# Designing a minibinder against NusG

The starting design is a 72-residue minibinder that lays its second and third helices against NusG, a transcription termination/antitermination protein from Bacillota.

Target sequence: MHWYALFVEAGKEELVQTLINKYIDEPTVRTLVPKRKICEKRKGKYFHIDKPLFPGYVLIHTQMNTTIYYKLKEIPKYYRLLNMYNNKETNNQINTRVVHDTEQKHPEPTYLFSEISDNEMSLVLQLLGDEQVIDYSRVYFINSKVIVQSGPLKGKEGIIKKVNKHKKRVKILLNFMGNEIAMDVGIELLSSREYIDPTGP

Starting binder: MKELIEKFEQLLKDFQNMGPGSDLNPLEKRLDELMKEFREEEKNMSPEEKKELDSVIKKVLKIYMDEAKERQ

The predicted pose of the binder on its target:
């Protein structure tokens, strides 16, 4: 069982996920479209929205074989994945080898599925917890240093690159298929009263 | 719930009535929007409502897959 990245049209990740879940009759295929919650302020109102962690990717957990591979190719928007080079700038780190069945009548073609390393997926899954959305972390500041009191970023402060108090976001750095990817995740700013709560640390 | 089923049924009819060479993008956008609404409401659906809605959704997705393949 390994994790794979399926390239799809950006903005179609959840549509493709639904198509896979409803039309690929393989009980060992599990899909994930990981998201991050962001607070946006427009015209004085706050909106909480979910954005994809990896736009253009549906993550698949399965034991990949030629049957599953060709069923995935039948899903609409897959042609953006078929013959597109996946992370060509990092080609030394990603094996896009052809999945062969020796009894198959068409023994190629080149496949664009990239196996996601267990180390990269472990961090992603830890941030998600039992959810498919990285929720807000509750944070406060001491001497301009961010401290995570609770939430997905607790114990993972080392991946925080920048803090934006005004937008209630932090920029984190993830590795994904051999590439460093920076992204914003939402935070909840604790007041000084909440920080010095008698029941706190 | 009844309203969402009716929206999916109307979308299905619109897919079925597509003319040759029709642009798929408007119906695909409506499908995306309805799928988002479905995911938000799925949490609050009874098993009966979910089963009825799932039947209509599968029909819509099937015709969408067929139409999208013809345009690739």
């Amino acid at each position: 069982m390994h994790w794979y990245a399926l390239f799809v049209e950006a903005g179609k990740e959840e549509l493709v996920q639904t198509l896979i879940n409803k039309y690929i009759d393989e009980p060992t295929v599990r899909t994930l479209v990981p998201k991050r919650k962001i607070c946006e302020k427009r015209k004085g109102k706050y909106f909480h929205i979910d954005k994809p962690l990896f736009p253009g990717y549906v993550l698949i957990h399965t034991q990949m074989n030629t049957t599953i591979y060709y069923k995935l190719k039948e899903i609409p928007k897959y042609y953006r994945l078929l013959n597109m080079y996946n992370n060509k700038e990092t080609n030394n780190q990603i094996n896009t080898r052809v999945v062969h069945d020796t009894e198959q009548k068409h023994p190629e073609p080149t496949y664009l599925f990239s196996e996601i390393s267990d180390n990269e997926m472990s961090l992603v899954l830890q941030l998600l917890g039992d959810e498919q959305v990285i929720d807000y972390s509750r944070v406060y500041f001491i001497n301009s240093k961010v401290i995570v009191q609770s939430g997905p970023l607790k114990g993972k402060e080392g991946i925080i690159k920048k803090v934006n108090k005004h937008k209630k976001r932090v920029k984190i750095l993830l590795n994904f298929m051999g590439n460093e990817i920076a992204m914003d995740v939402g935070i909840e700013l604790l007041s000084s009263r909440e920080y010095i709560d008698p029941t706190g640390p | 719930m009844k309203e969402l089923i009716e929206k999916f049924e109307q979308l299905l009819k619109d897919f079925q009535n597509m003319g040759p060479g029709s642009d798929l993008n408007p119906l695909e956008k409506r499908l995306d929007e309805l799928m988002k609404e479905f995911r938000e409401e799925e949490k609050n659906m009874s098993p009966e409502e979910k089963k009825e809605l799932d039947s209509v959704i599968k029909k819509v997705l099937k015709i969408y897959m067929d139409e999208a393949k013809e345009r690739q």

The binder's Leu31, Met35, Leu61, Tyr64, Met65 and Ala68 cover a mostly nonpolar target patch formed by Leu15, Thr18, Leu19, Tyr23 and Pro76. Around it, salt bridges reach the target's Lys12, Glu14, Lys22, Glu74 and Lys77. All structures and binding changes here come from computation, not measurement. Each step mutates the baseline, the best design so far.

1. Binder Leu31 rests on target Leu15, and binder Met35 on target Thr18. What do L31K and M35K do? The variant ranks lower, and the baseline stands. No reliable pose emerges, but charges are probably ill-suited to this nonpolar patch.

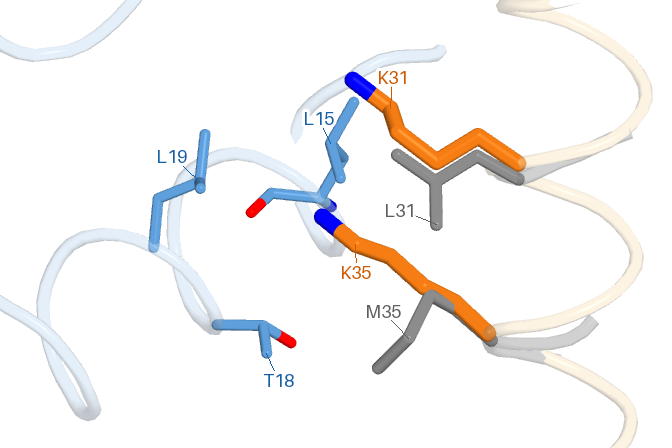
L31K and M35K laid onto the earlier pose near Leu15, Thr18 and Leu19, with old side chains gray, new ones orange and target residues blue. Throughout, dashed lines are the polar contacts of just the one model drawn; the description keeps to bonds found in a majority of the models.

2. What about M35I and I57Q, replacing residues that lie against target Thr18 and Lys22, respectively? This design is predicted to bind far more tightly and becomes the baseline. Binder Ile35 touches both Leu15 and Thr18 of the target. Binder Gln57 hydrogen-bonds to target Lys22, which binder Lys58 now also touches, although binder Arg39 loses its salt bridge. Better nonpolar coverage, the hydrogen bond or both may be responsible.

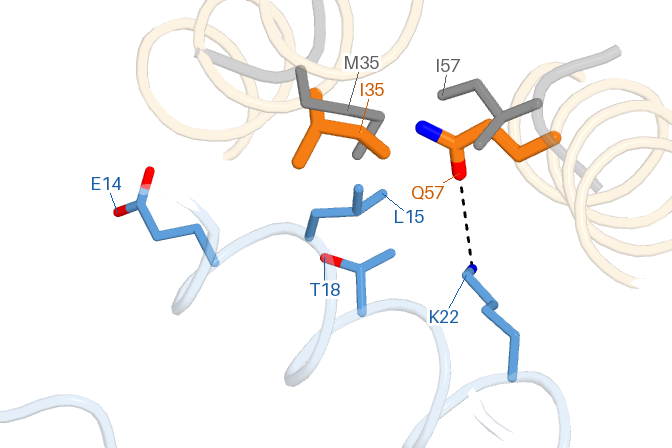
M35I and I57Q beside target Leu15, Thr18 and Lys22.

3. Binder Asp54 pairs with target Lys22, while binder Tyr64 spans target Leu15, Leu19 and Pro76. How do D54Y and Y64W fare? They rank far lower and are dropped. The binder cannot be placed with confidence; lost charge pairing or tryptophan's bulk could be why.

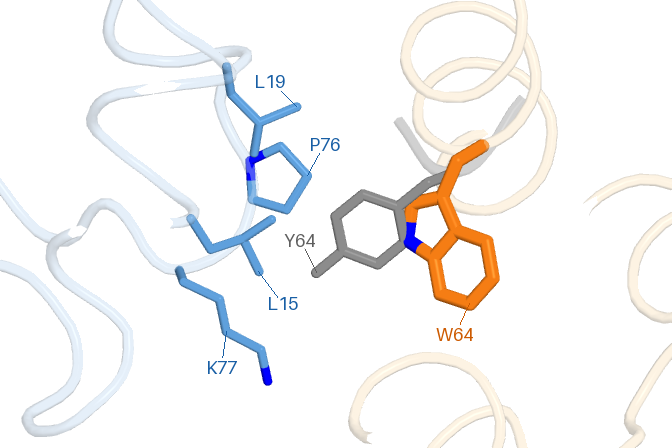
Y64W laid onto the earlier pose near target Leu15, Leu19 and Pro76.

4. Binder Lys36 grazes target Gly11 and Glu14, and binder Arg39 hydrogen-bonds to target Gln17 and Thr18. What follows from K36D and R39L? The modelled interaction gets much weaker, so neither is kept. The pose is uncertain, but aspartate may repel target Glu14, and leucine's side chain cannot hydrogen-bond.

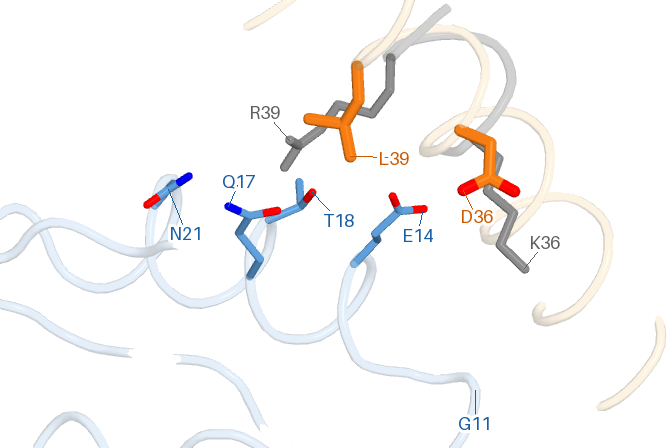
K36D and R39L near target Glu14, Gln17 and Thr18.

5. Binder Met65 nestles among target Leu19, Tyr23, Ile75 and Pro76. What if M65D accompanies L31F, over target Leu15? Predicted binding is far weaker, and the baseline holds. With no dependable pose, the cost of burying aspartate is one guess and crowding by phenylalanine another.

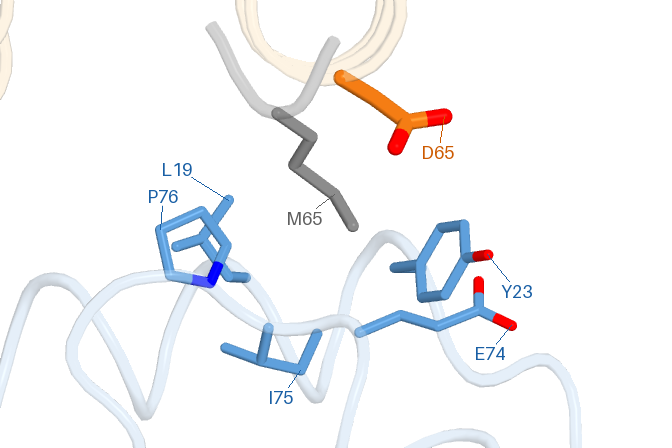
M65D laid onto the earlier pose near target Leu19, Tyr23, Ile75 and Pro76.

6. L31V shrinks the side chain on target Leu15, while A68L enlarges the one on target Pro76. Where does the pair rank? It falls far lower and is set aside, its placement unresolved. Valine may reach too little of the target, or leucine may lack room.

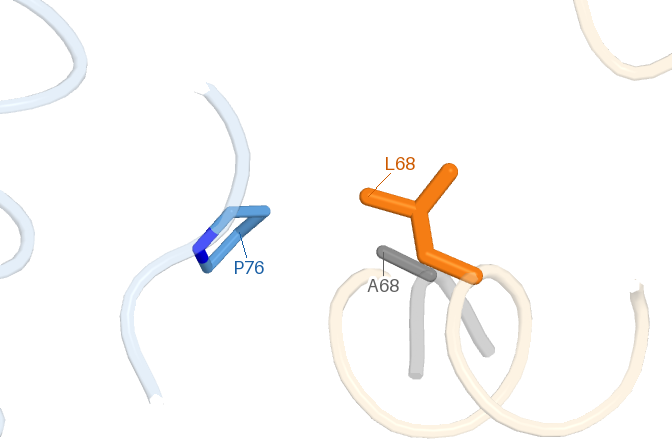
A68L beside target Pro76.

7. L31M and I35F alter the cover over target Leu15 and Thr18, and Q57D replaces the hydrogen-bond partner of target Lys22. What results? The variant is predicted to bind more weakly and is discarded. Binder Met31 only brushes target Leu15, binder Phe35 meets target Thr18 and Lys22, and binder Asp57 pairs with that lysine. The binder's Asp32 and Asp54 lose their salt bridges, perhaps outweighing gains such as binder Lys36 pairing with target Glu14.

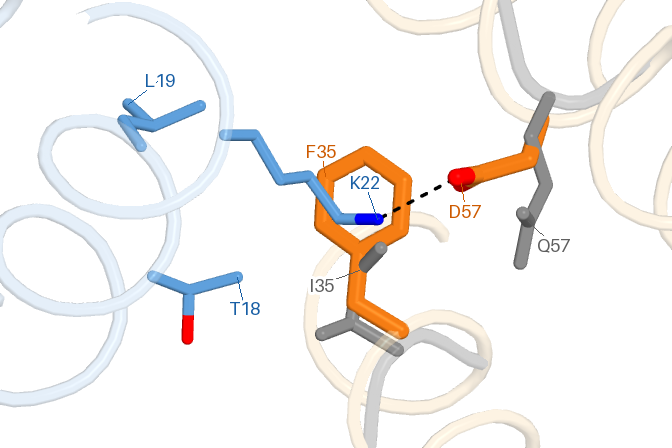
I35F and Q57D near target Thr18, Leu19 and Lys22, with the old binder laid onto the new pose.

8. Binder Ile35 covers target Leu15 and Thr18, and binder Leu61 leans on target Leu19 and Lys22. How do I35H and L61D compare? They rank far lower, leaving the baseline unchanged. No trustworthy pose results; both put polar groups where shedding water is probably costly.

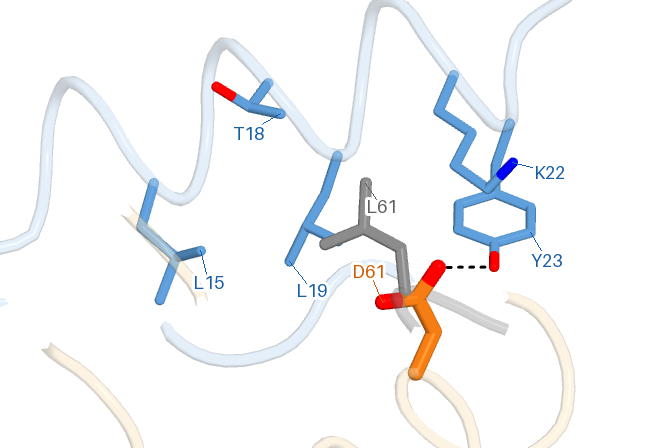
L61D near target Leu19 and Lys22.

9. Binder Asp32 forms a salt bridge with target Lys12, while binder Lys62 has no lasting contact. What do D32E and K62L bring? The modelled interaction gets stronger, and both carry forward. The binder's longer Glu32 keeps the bridge and lies against target Lys12 and Leu15, while binder Leu62 reaches target Tyr23. Either may help by burying more nonpolar surface.

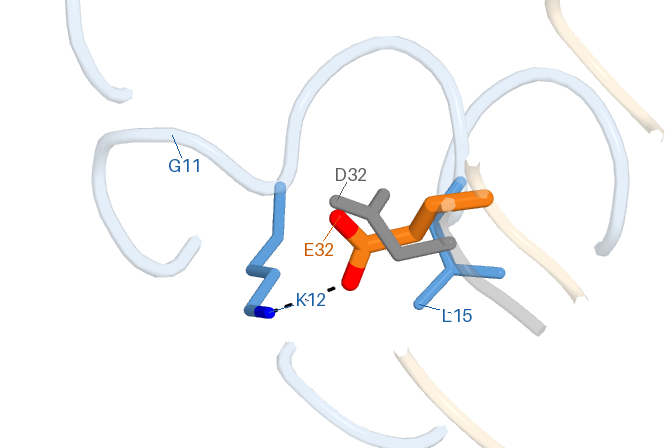
D32E beside target Gly11, Lys12 and Leu15.

10. Binder Glu28 bridges target Lys12 and Lys77, and binder Ile35 still covers target Leu15 and Thr18. What if E28D and I35V trim a carbon from each? Expected binding is much weaker, so both revert. Binder Asp28 pairs only with target Lys77. Binder Val35 keeps the same partners, but the binder's Lys58 and Met65 lose touch with target Lys22 and Leu19, respectively. Reach seems to matter at one or both positions.

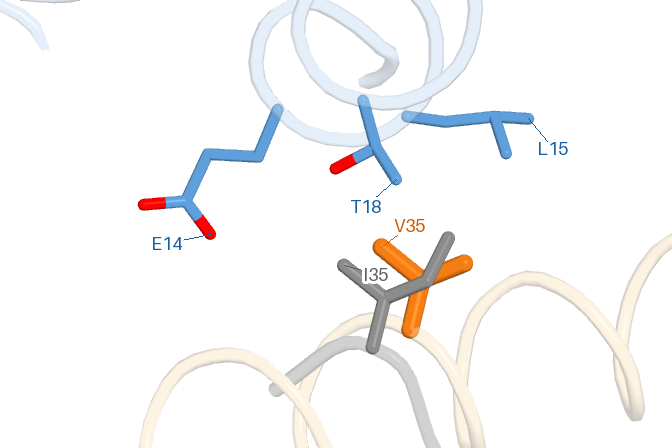
I35V beside target Leu15 and Thr18.

11. E32Q neutralizes a residue that pairs with target Lys12 and touches target Leu15; E67K reverses a charge with no stable partner. What is the effect? The design ranks higher and becomes the baseline. Binder Gln32 hydrogen-bonds to target Lys12 and the backbone of target Gly11, and binder Glu28 gains contact with target Leu15. An amide can both donate and accept hydrogen bonds, which may suit this loop, though binder Lys67, still without a partner, could act at a distance.

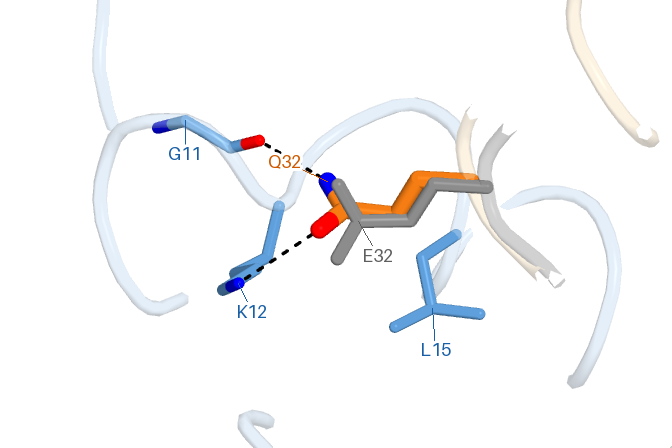
E32Q beside target Gly11, Lys12 and Leu15.

12. Binder Arg39 engages target Glu14, Gln17 and Thr18, binder Asn44 has no regular contact, and binder Leu61 touches target Thr18, Leu19 and Lys22. What comes of R39K, N44T and L61A? Predicted binding tightens, and all three are kept. Binder Lys39 touches target Glu14 without a salt bridge and hydrogen-bonds to target Gln17. Binder Ala61 meets only target Lys22, against which binder Gln57 now also rests. The contact changes are mostly losses and do not explain the gain.

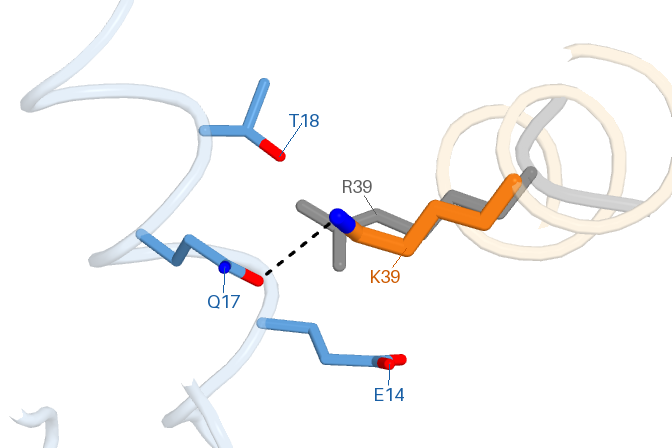
R39K beside target Glu14, Gln17 and Thr18.

13. Neither Gly19, in a binder loop, nor Lys51, in its third helix, consistently touches the target. What do G19K and K51A do? The ranking stays about level, and the baseline is retained. The new residues make no lasting contact either, which probably explains it.

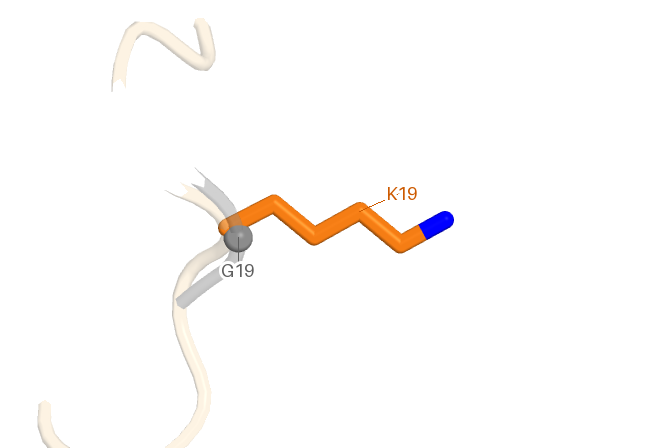
G19K, with no target residue near enough to draw.

14. Binder Glu28 contacts target Lys12, Leu15 and Lys77, and binder Ala61 sits against target Lys22. How do E28Q and A61Y perform? They rank far lower and are dropped. The binder docks differently, its Gln28 at target Glu9 and its Tyr61 on target Phe7, Arg80 and Leu82. Lost salt bridges or an oversized ring may disfavor the original site.

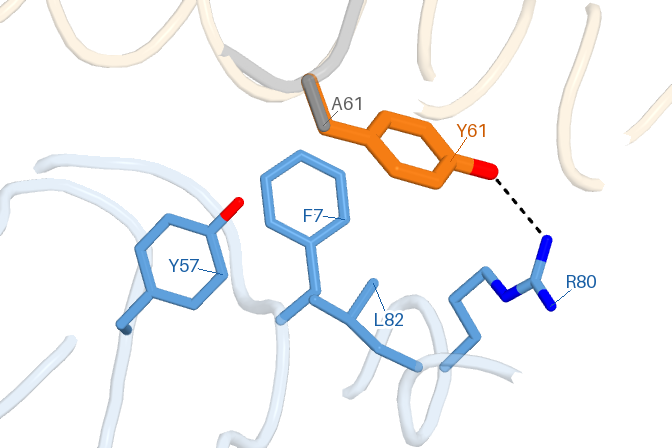
A61Y near target Phe7, Arg80 and Leu82, with the old binder laid onto the new pose.

15. I35Q changes the residue over target Leu15 and Thr18, and D54W the salt-bridge partner of target Lys22. What happens? The modelled interaction weakens greatly, and the baseline stays. In a shifted pose, binder Gln35 meets target Tyr79 and binder Trp54 meets target Arg80 and Thr110. These contacts apparently cannot replace the original nonpolar fit and charge pairing.

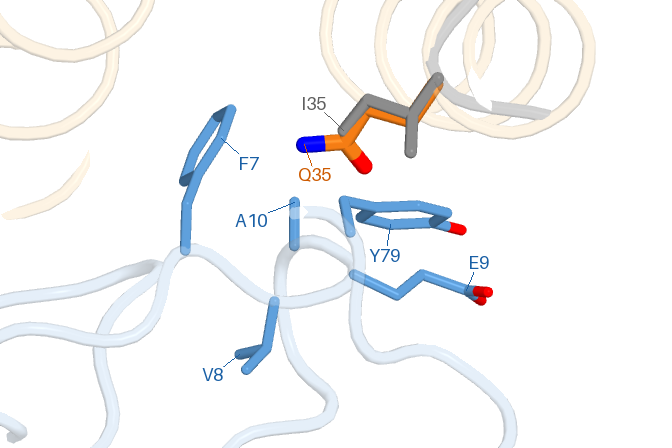
I35Q near target Phe7 and Tyr79, with the old binder laid onto the new pose.

16. The binder's Gln32 hydrogen-bonds to target Gly11 and Lys12, its Lys39 to target Gln17, and its Gln57 to target Lys22. Where do Q32A, K39H and Q57Y lead? The variant is predicted to bind far more weakly and is not kept. The binder relocates, its Ala32 skimming target Tyr79, its His39 reaching target Lys73 and Arg80, and its Tyr57 lying on target Phe7, Arg80 and Leu82. The original hydrogen bonds probably helped hold it in place.

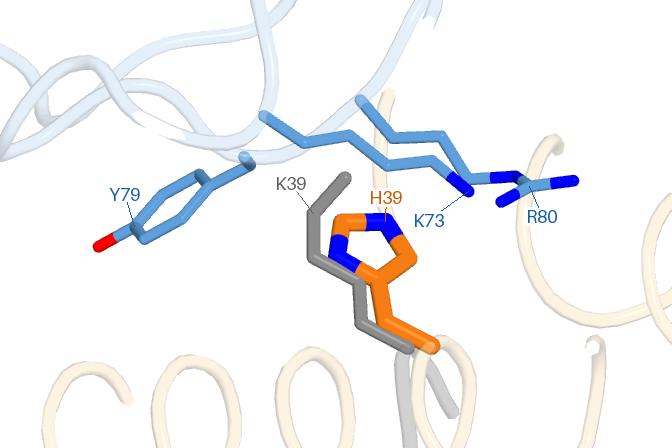
K39H near target Lys73, Tyr79 and Arg80, with the old binder laid onto the new pose.

The best design comes from step 12. It carries D32Q, M35I, R39K, N44T, I57Q, L61A, K62L and E67K, ranks far above the start, and has a confidently predicted interface.

Final binder: MKELIEKFEQLLKDFQNMGPGSDLNPLEKRLQELIKEFKEEEKTMSPEEKKELDSVQKKVALIYMDKAKERQ

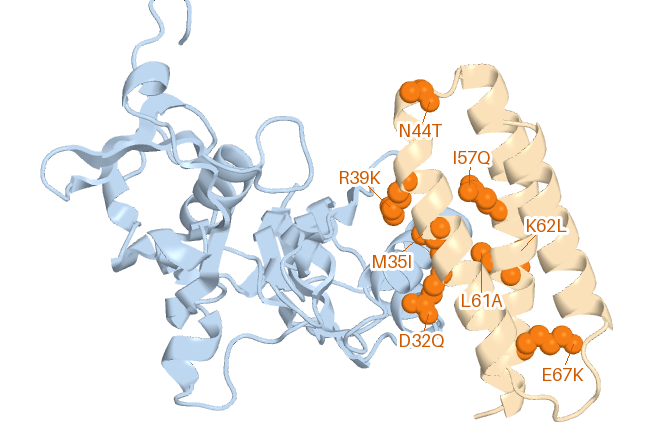
The final complex, with the target pale blue, the binder pale orange and side chains that differ from the start as orange spheres.

Against this target, the predictions favor a nonpolar center: binder Leu31, Ile35, Leu62, Tyr64, Met65 and Ala68 over target Leu15, Thr18, Leu19, Tyr23 and Pro76. At the rim, they favor a long acid at binder position 28 for target Lys12 and Lys77, an amide at 32 for target Gly11 and Lys12, and lysine or arginine at 39 near target Glu14 and Gln17. Target Lys22 is best surrounded by an acid at binder position 54, an amide at 57 and alanine or leucine at 61, with binder Lys58 alongside, pairing with target Asp25.

The predictions disfavor charged or polar replacements in the center, shorter side chains at binder positions 28 and 35, and new aromatic bulk around target Lys22. Because the mutations always come in groups, each single-position preference remains an inference.